Minibinder variants against a DUF3783 domain-containing protein

Target, DUF3783 domain-containing protein: MTFKNLKELDTTESRSCALVFNFNNKELIKIKSVFRLSGISDIIILKNDNLNTPIKDILNDNLLEDSKEKINSRAIIFNNIESRKISAVSDNLKKLKVQRPLLATVTETSINWDLKNLLYNLQEEAISLNSSKISIHKNS

Starting minibinder: SFMDLVLKFIKEIADNKDNKAYNEYFAKNGLKDFEEEFGKYAKDDPKSYKIAEQVFKDIKKDVLKQLEKN

This is the structural model for those sequences.
């Protein structure tokens, strides 16, 4: 029995859910509806006061509410959700005119981060991709 | 398509979230209106119809809770 097998079994039995960060109540009606239309029924609503909560604790419904920090980005973070459902959500939210959020999945690495660090990493990744794309386009 | 029309209906409900008169009407009549508008699609795509119906039932539950807190 290897450490890999225990980790994979734990991940396989992990909660199938979506973490939704920093949406207003009107947006949340649209998001909850689109998720259920796509077969996603387990939704965890997060706000800026939750930013210090480790992802692992969020997945166990243990939210901290002690952060005074502010991240303006909106995000949806999927845990154990099929990629085709994620694509369907993205397409349907566009149709409902929900401003495009940061999108991610929980990974072996990010499950050990707090929400703040995960969101900062998503922001950094988006900036890096845009900078790389701009450089390629210029053709020095 | 059926799903495009369902999304349109969901958008209307969301746009009226703060309208008490709309919410009172929806709490009473929303599922009946859903069945009248979309019932013809139940035969053609029963799985999608059932999922959409459940979405409207969930919205009704939330609207009733909101109205009780006022």
């Amino acid at each position: 029995m290897t450490f890999k097998n225990l980790k994979e079994l734990d991940t396989t039995e992990s909660r199938s859910c979506a973490l939704v960060f920093n949406f207003n109540n009107k947006e949340l009606i649209k998001i909850k509806s689109v998720f259920r239309l796509s077969g996603i029924s387990d939704i965890i609503i997060l706000k800026n006061d939750n930013l210090n909560t480790p992802i692992k604790d969020i997945l166990n419904d243990n939210l901290l509410e002690d952060s005074k920090e502010k991240i303006n980005s909106r995000a949806i973070i999927f845990n154990n959700i099929e990629s085709r459902k994620i694509s369907a959500v993205s397409d349907n939210l566009k149709k409902l005119k929900v401003q495009r959020p940061l999108l991610a999945t929980v990974t072996e690495t990010s499950i050990n981060w707090d929400l703040k660090n995960l969101l900062y990493n998503l922001q950094e990744e988006a900036i890096s991709l845009n900078s790389s794309k701009i450089s390629i386009h210029k053709n020095s | 398509s059926f799903m495009d029309l369902v999304l349109k209906f969901i958008k209307e409900i969301a746009d009226n979230k703060d309208n008490k008169a709309y919410n009172e009407y929806f709490a009473k009549n929303g599922l009946k209106d859903f069945e009248e508008e979309f019932g013809k699609y139940a035969k053609d795509d029963p799985k999608s119809y059932k999922i959409a119906e459940q979405v409207f039932k969930d919205i009704k539950k939330d609207v009733l809770k909101q109205l009780e807190k006022n």

All structures and binding outcomes described here were computed predictions, not measurements.

1. Binder helix 1, isoleucine 10 to glycine and alanine 14 to tryptophan: by prediction, a far worse binder than the starting design. Ile10 had rested against target Ser33, and Ala14 against target Ile29 and Lys30. The variant could not be placed reliably on the target. Glycine may have removed packing and loosened the helix, while tryptophan may have crowded a close approach.

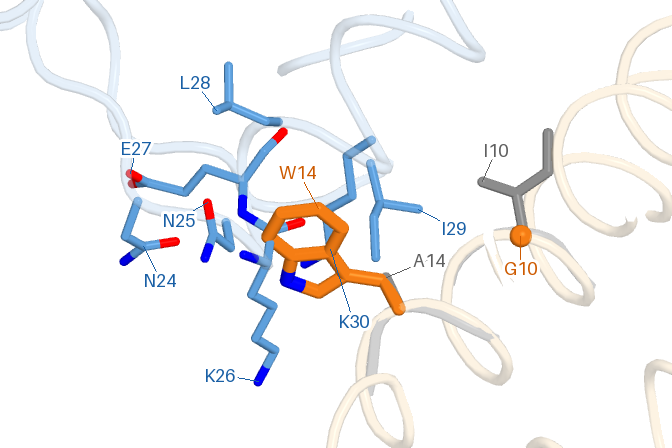
Alanine 14 to tryptophan and isoleucine 10 to glycine, overlaid on the earlier pose beside target Asn24 through Lys30, with old side chains gray, new ones orange and target residues blue. In every panel, a dashed line is a polar contact in that particular model; the text follows the consensus of the predictions, so the two can differ.

2. The variant with aspartate 4 to asparagine and valine 55 to alanine behaved as a weaker binder in the prediction. Asp4 in helix 1 had formed a salt bridge with target Lys95, and Val55 in helix 3 had nestled against target Ser33, Arg36 and Leu37. No dependable complex emerged. Losing the charge, the nonpolar bulk or both could have been responsible.

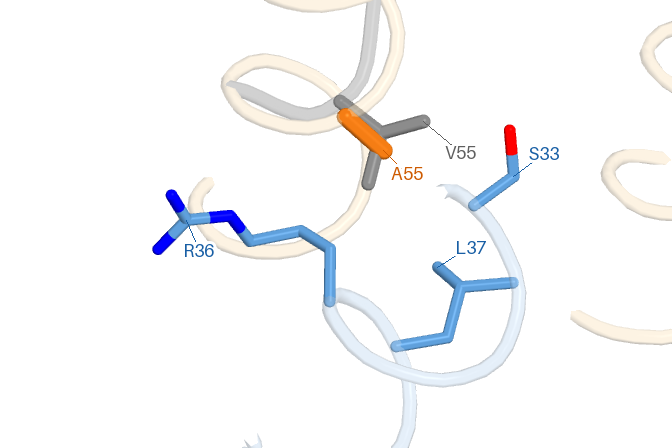
Valine 55 to alanine, with target Ser33, Arg36 and Leu37.

3. Changing lysine 17 to arginine in a binder loop left predicted binding about as it was. Lys17 had lain against target Asn25 and Ile29. Arg17 kept only the Ile29 contact, while binder Asp18 gained a salt bridge to target Lys26. The gain and loss may have cancelled, and the edit was not kept.

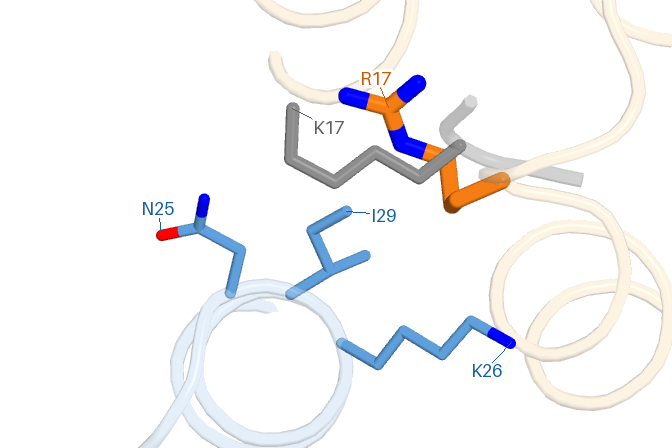
Lysine 17 to arginine, with target Asn25, Lys26 and Ile29.

4. Carrying aspartate 4 to histidine and isoleucine 59 to glutamate, the binder was predicted to bind far worse than the running best. Its position on the target became uncertain. Histidine removed the negative charge that had paired with target Lys95. Ile59 had only grazed target Ser33, so any harm from glutamate may have come from unsettling the nonpolar packing of helix 3.

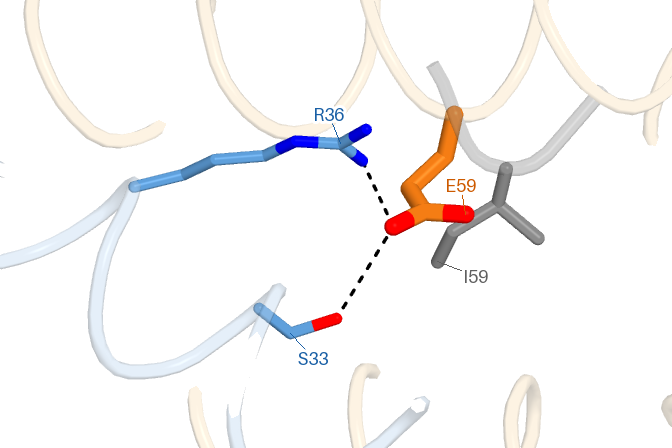
Isoleucine 59 to glutamate, with target Ser33 and Arg36.

5. Binder helices 1 and 3, alanine 14 to serine and aspartate 62 to tryptophan: a much poorer binder, as modelled. No trustworthy arrangement was found. Serine brought a hydroxyl to where a methyl had met target Ile29 and Lys30, and tryptophan replaced an acid lying just within reach of target Lys32. Either could have been a poor chemical match.

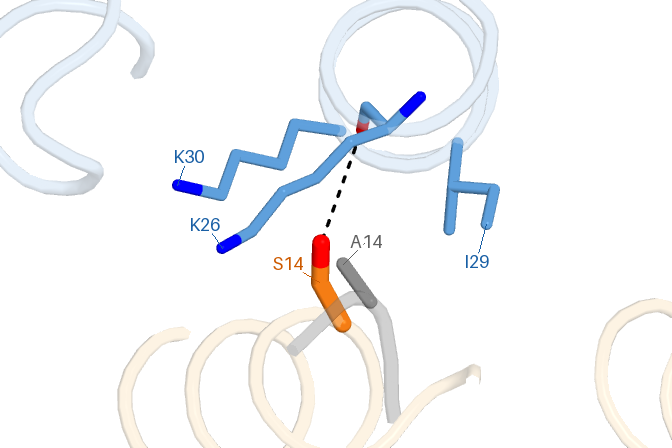
Alanine 14 to serine, with target Lys26, Ile29 and Lys30.

6. The variant with leucine 7 to alanine and isoleucine 51 to tyrosine was modelled as a severely compromised binder. Leu7 in helix 1 had packed against target Asn92, Lys95 and Leu96, and Ile51 in helix 3 against target Leu37. The new contacts could not be established. Alanine plausibly left a gap, and tyrosine may have fitted poorly in place of a compact aliphatic group.

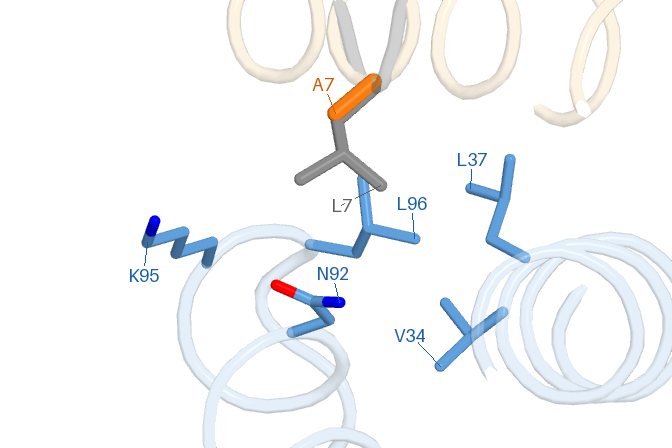
Leucine 7 to alanine, overlaid on the earlier pose, with target Leu37, Asn92, Lys95 and Leu96.

7. Changing leucine 7 to phenylalanine and aspartate 15 to phenylalanine in binder helix 1 weakened predicted binding. The binding geometry was left unresolved. A rigid ring may have suited the target patch around Leu96 less well than leucine. Asp15 had only brushed target Lys26 and Lys30, but its charge could still have complemented them.

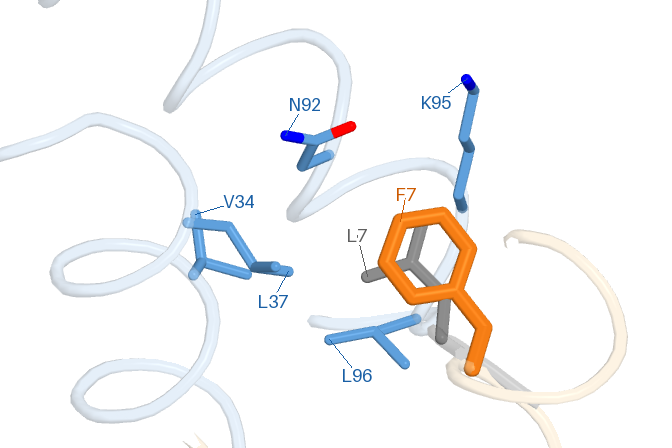
Leucine 7 to phenylalanine, with target Leu37, Asn92, Lys95 and Leu96.

8. With alanine 14 to tyrosine and aspartate 62 to glutamine, the binder was expected to bind much less well than the running best. It found no convincing placement. Tyrosine may have been too large for the space against target Ile29 and Lys30, although the loss of charge near target Lys32 could also have mattered.

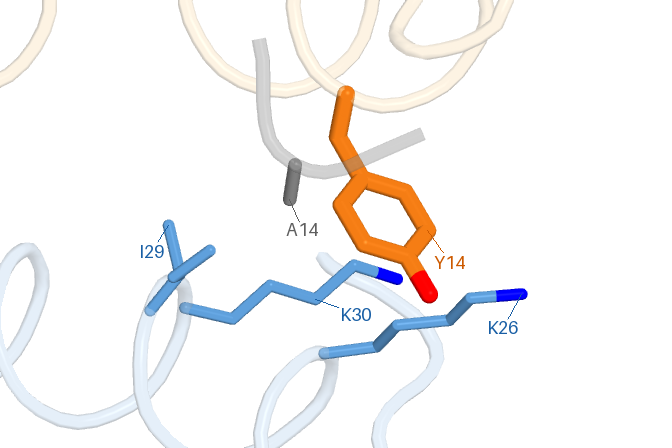
Alanine 14 to tyrosine, with target Lys26, Ile29 and Lys30.

9. Binder helices 1 and 3, alanine 14 to glycine and alanine 52 to leucine: computed to be a far worse binder. The complex was too uncertain to read. Glycine removed the methyl facing target Ile29 and Lys30, and leucine enlarged a residue that had scarcely reached target Leu37. Larger, smaller and more polar replacements for Ala14 had all fared badly, suggesting a preference for alanine, though none was tested alone.

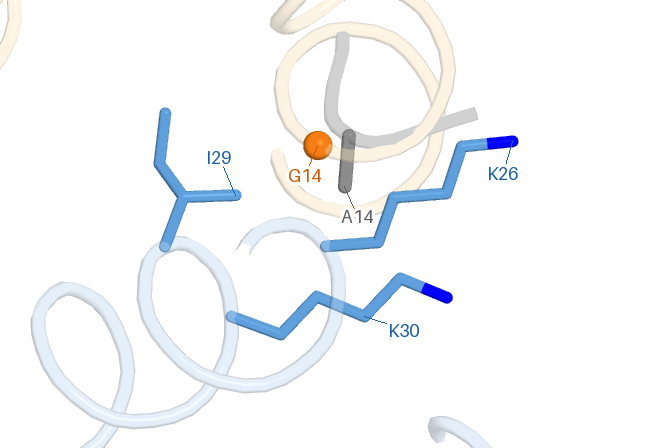
Alanine 14 to glycine, with target Lys26, Ile29 and Lys30.

10. The variant with lysine 11 to glutamate and aspartate 62 to glutamate behaved as an improved binder in the prediction. Lys11 in helix 1 had made only glancing contact with target Lys30 and Leu96, whereas Glu11 formed a salt bridge with target Lys97. Binder Glu62 stayed at the fringe of target Lys32. Charge reversal beside a lysine-rich surface seemed the likelier explanation, but it was not isolated. Both edits entered the running best.

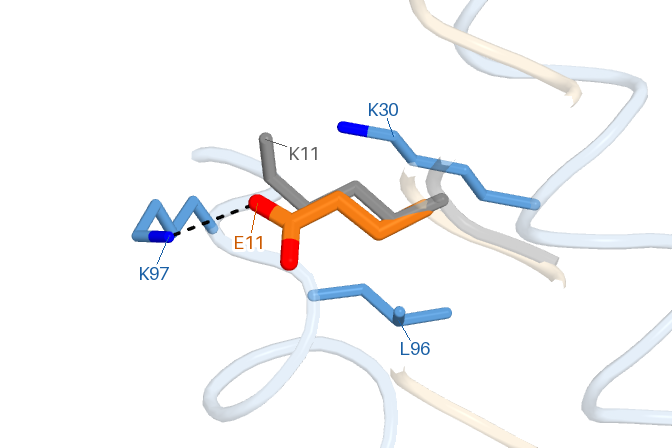
Lysine 11 to glutamate, with target Lys30, Leu96 and Lys97.

11. Changing glutamate 11 to isoleucine and aspartate 58 to leucine in the binder sharply weakened modelled binding. Glu11 had paired with target Lys97, and Asp58 in helix 3 with target Arg36. Nonpolar side chains could not maintain those salt bridges, which may explain why the variant had no well-defined position on the target.

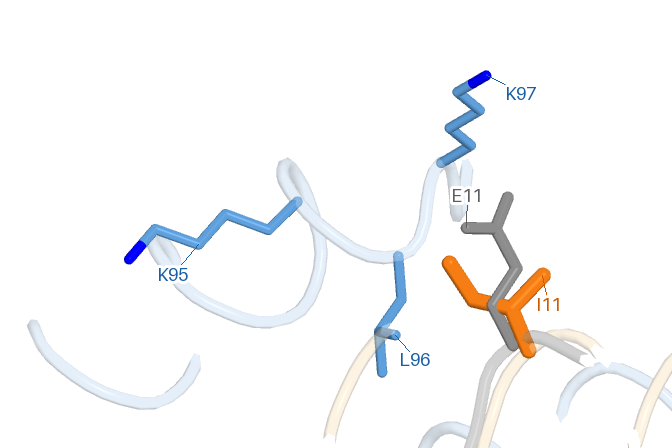
Glutamate 11 to isoleucine, with target Lys95, Leu96 and Lys97.

12. Carrying isoleucine 10 to valine and tyrosine 49 to lysine, the binder was predicted to bind worse than the running best. Val10 retained the contact with target Ser33 and added target Lys30 and Leu96. Position 49 in helix 3 made no persistent target contact before or after. The contacts did not explain the decline, and an effect on the binder's own fold remained possible.

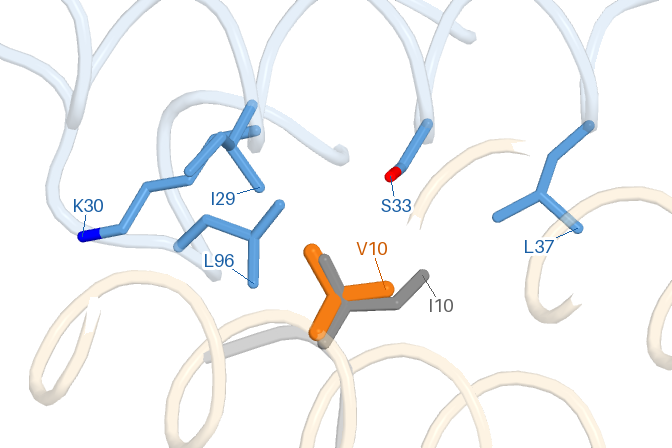
Isoleucine 10 to valine, with target Lys30, Ser33 and Leu96.

13. Binder helix 3 and C terminus, alanine 52 to lysine and asparagine 70 to aspartate: by prediction, a better binder. Ala52 had hardly reached target Leu37, but Lys52 packed against it, presumably through the hydrocarbon part of its side chain. Binder Val6 lost its own contact with that leucine, and position 70 had no lasting target contact in either form. Both edits were carried forward.

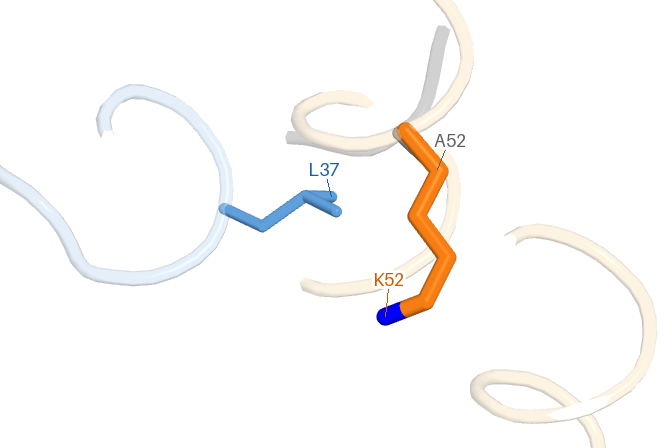
Alanine 52 to lysine, with target Leu37.

14. The variant with lysine 52 to alanine was modelled as a poorer binder than the running best. Packing against target Leu37 shrank back to a marginal touch. Because binder Asp70 remained, this reversal isolated a benefit from Lys52, which was kept. Its reach may have helped, though size was no guarantee, given the leucine tried alongside another edit in variant 9.

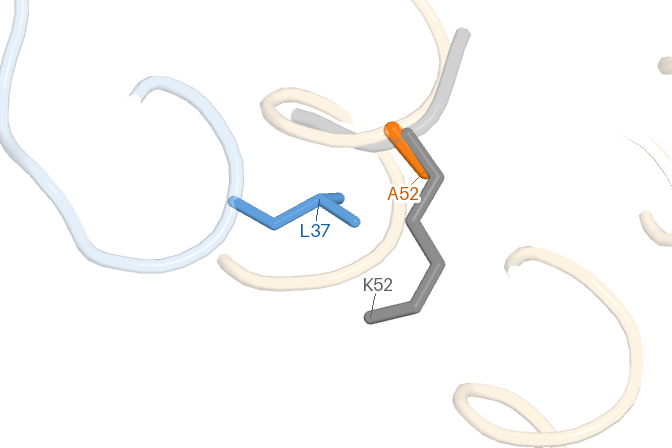
Lysine 52 to alanine, with target Leu37.

15. Changing valine 55 to isoleucine in binder helix 3 weakened computed binding. Ile55 met target Ser33, Arg36 and Leu37 just as valine had, and binder Ile59 gained a contact with target Ile29, so the contacts offered no clear cause. Together with the alanine in variant 2, the result suggested a site sized for valine.

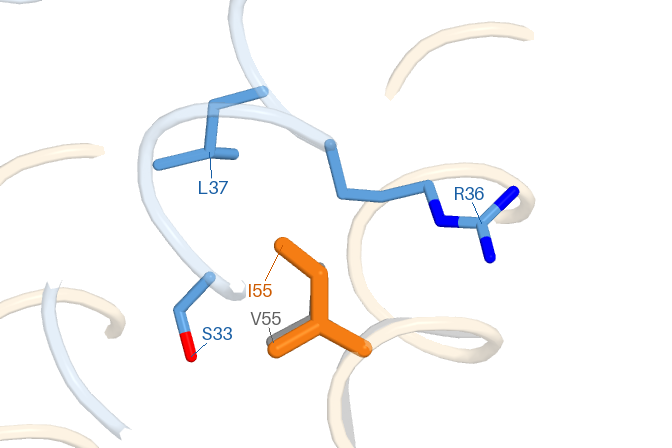
Valine 55 to isoleucine, with target Ser33, Arg36 and Leu37.

16. With lysine 17 to phenylalanine, the binder was predicted to bind far better than the running best. Phe17 lay against target Asn25 and Ile29, as lysine had. Nearby, binder Asp15 gained a backbone hydrogen bond to target Lys26, and binder Asp18 gained packing and a salt bridge with the same lysine. Binder Lys52 lost its packing against target Leu37. The ring may have covered target Ile29 better than flexible, charged lysine or arginine, settling the loop against the target. This variant became the running best.

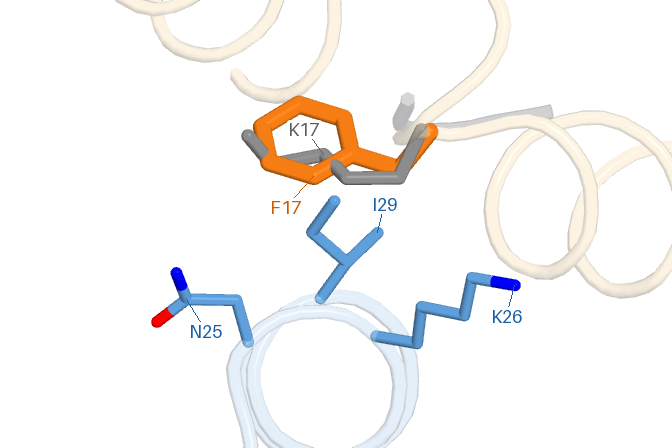
Lysine 17 to phenylalanine, with target Asn25, Lys26 and Ile29.

17. Binder helix 3, glutamine 54 to lysine and valine 55 to isoleucine: a much worse binder, as modelled. Gln54 had leaned on target Arg36, whereas Lys54 held no consistent contact. Ile55 kept target Leu37 but lost Ser33 and Arg36. Binder Ile10 picked up target Lys30, while binder Asp15 and Asp18 let go of target Lys26. Charge repulsion near target Arg36 may have compounded the cost of isoleucine seen in variant 15.

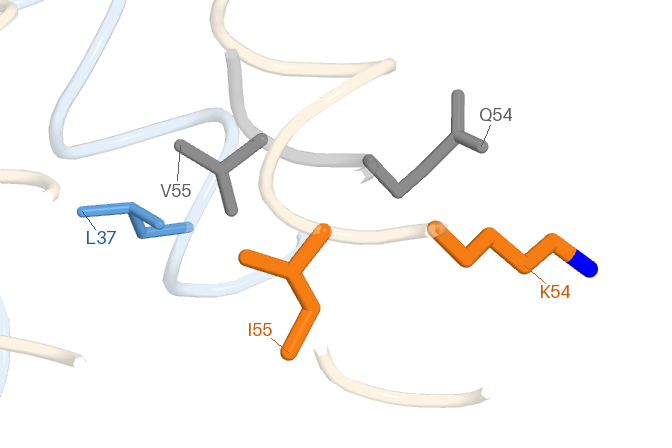
Valine 55 to isoleucine and glutamine 54 to lysine, with the old binder overlaid on the new pose beside target Leu37.

18. The variant with aspartate 4 to serine and aspartate 18 to lysine behaved as a greatly weakened binder in the prediction. Asp4 had formed a salt bridge with target Lys95, and Asp18 in the loop had both packed and paired with target Lys26. Neither replacement kept a stable target contact. The lost charge pairs probably accounted for the drop, though their shares could not be separated.

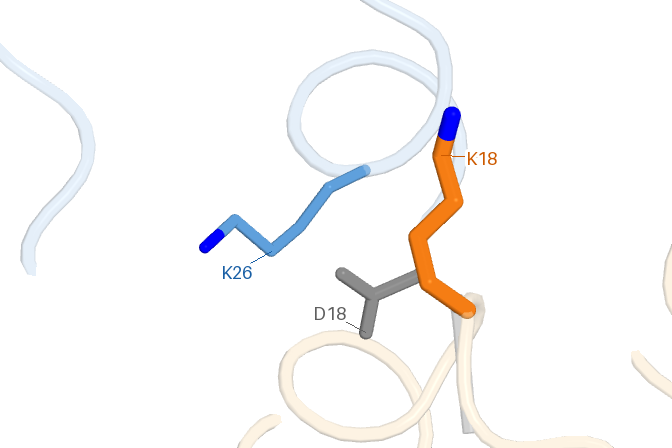
Aspartate 18 to lysine, with target Lys26.

The best design overall was variant 16, which had a confidently modelled interface and was predicted to bind far better than the start. It carried lysine 11 to glutamate, lysine 17 to phenylalanine, alanine 52 to lysine, aspartate 62 to glutamate and asparagine 70 to aspartate.

Final sequence: SFMDLVLKFIEEIADNFDNKAYNEYFAKNGLKDFEEEFGKYAKDDPKSYKIKEQVFKDIKKEVLKQLEKD

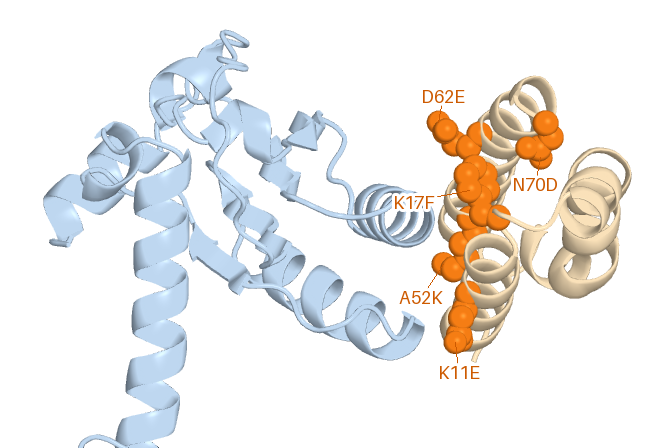
The whole final complex, with the target pale blue, the binder pale orange and side chains that differ from the start as orange spheres.

The predictions favored acidic binder residues facing this target's basic side chains. In the final complex, binder Asp4, Glu11, Asp15, Asp18 and Asp58 paired with target Lys95, Lys97, Lys30, Lys26 and Arg36, respectively. Every variant that removed one of these acids fared worse, although each carried a second edit.

Between the charges, the predictions favored closely fitted nonpolar side chains. Binder Met3, Ile51 and Val55 covered target Leu37, binder Leu7 and Ile10 met target Leu96, and binder Ala14, Phe17 and Ile59 gathered around target Ile29. Binder Gln54 added neutral packing against target Arg36. The clearest single gain came from an aromatic ring at binder position 17. Lysine also outperformed alanine at position 52, although its packing did not persist in the final design.

The predictions argued against enlarging binder Val55 even to isoleucine. On the weaker evidence of paired edits, they also argued against replacing Ala14, resizing Leu7, trimming Ile10 or Val55, and placing positive charge opposite target Lys26 or Arg36.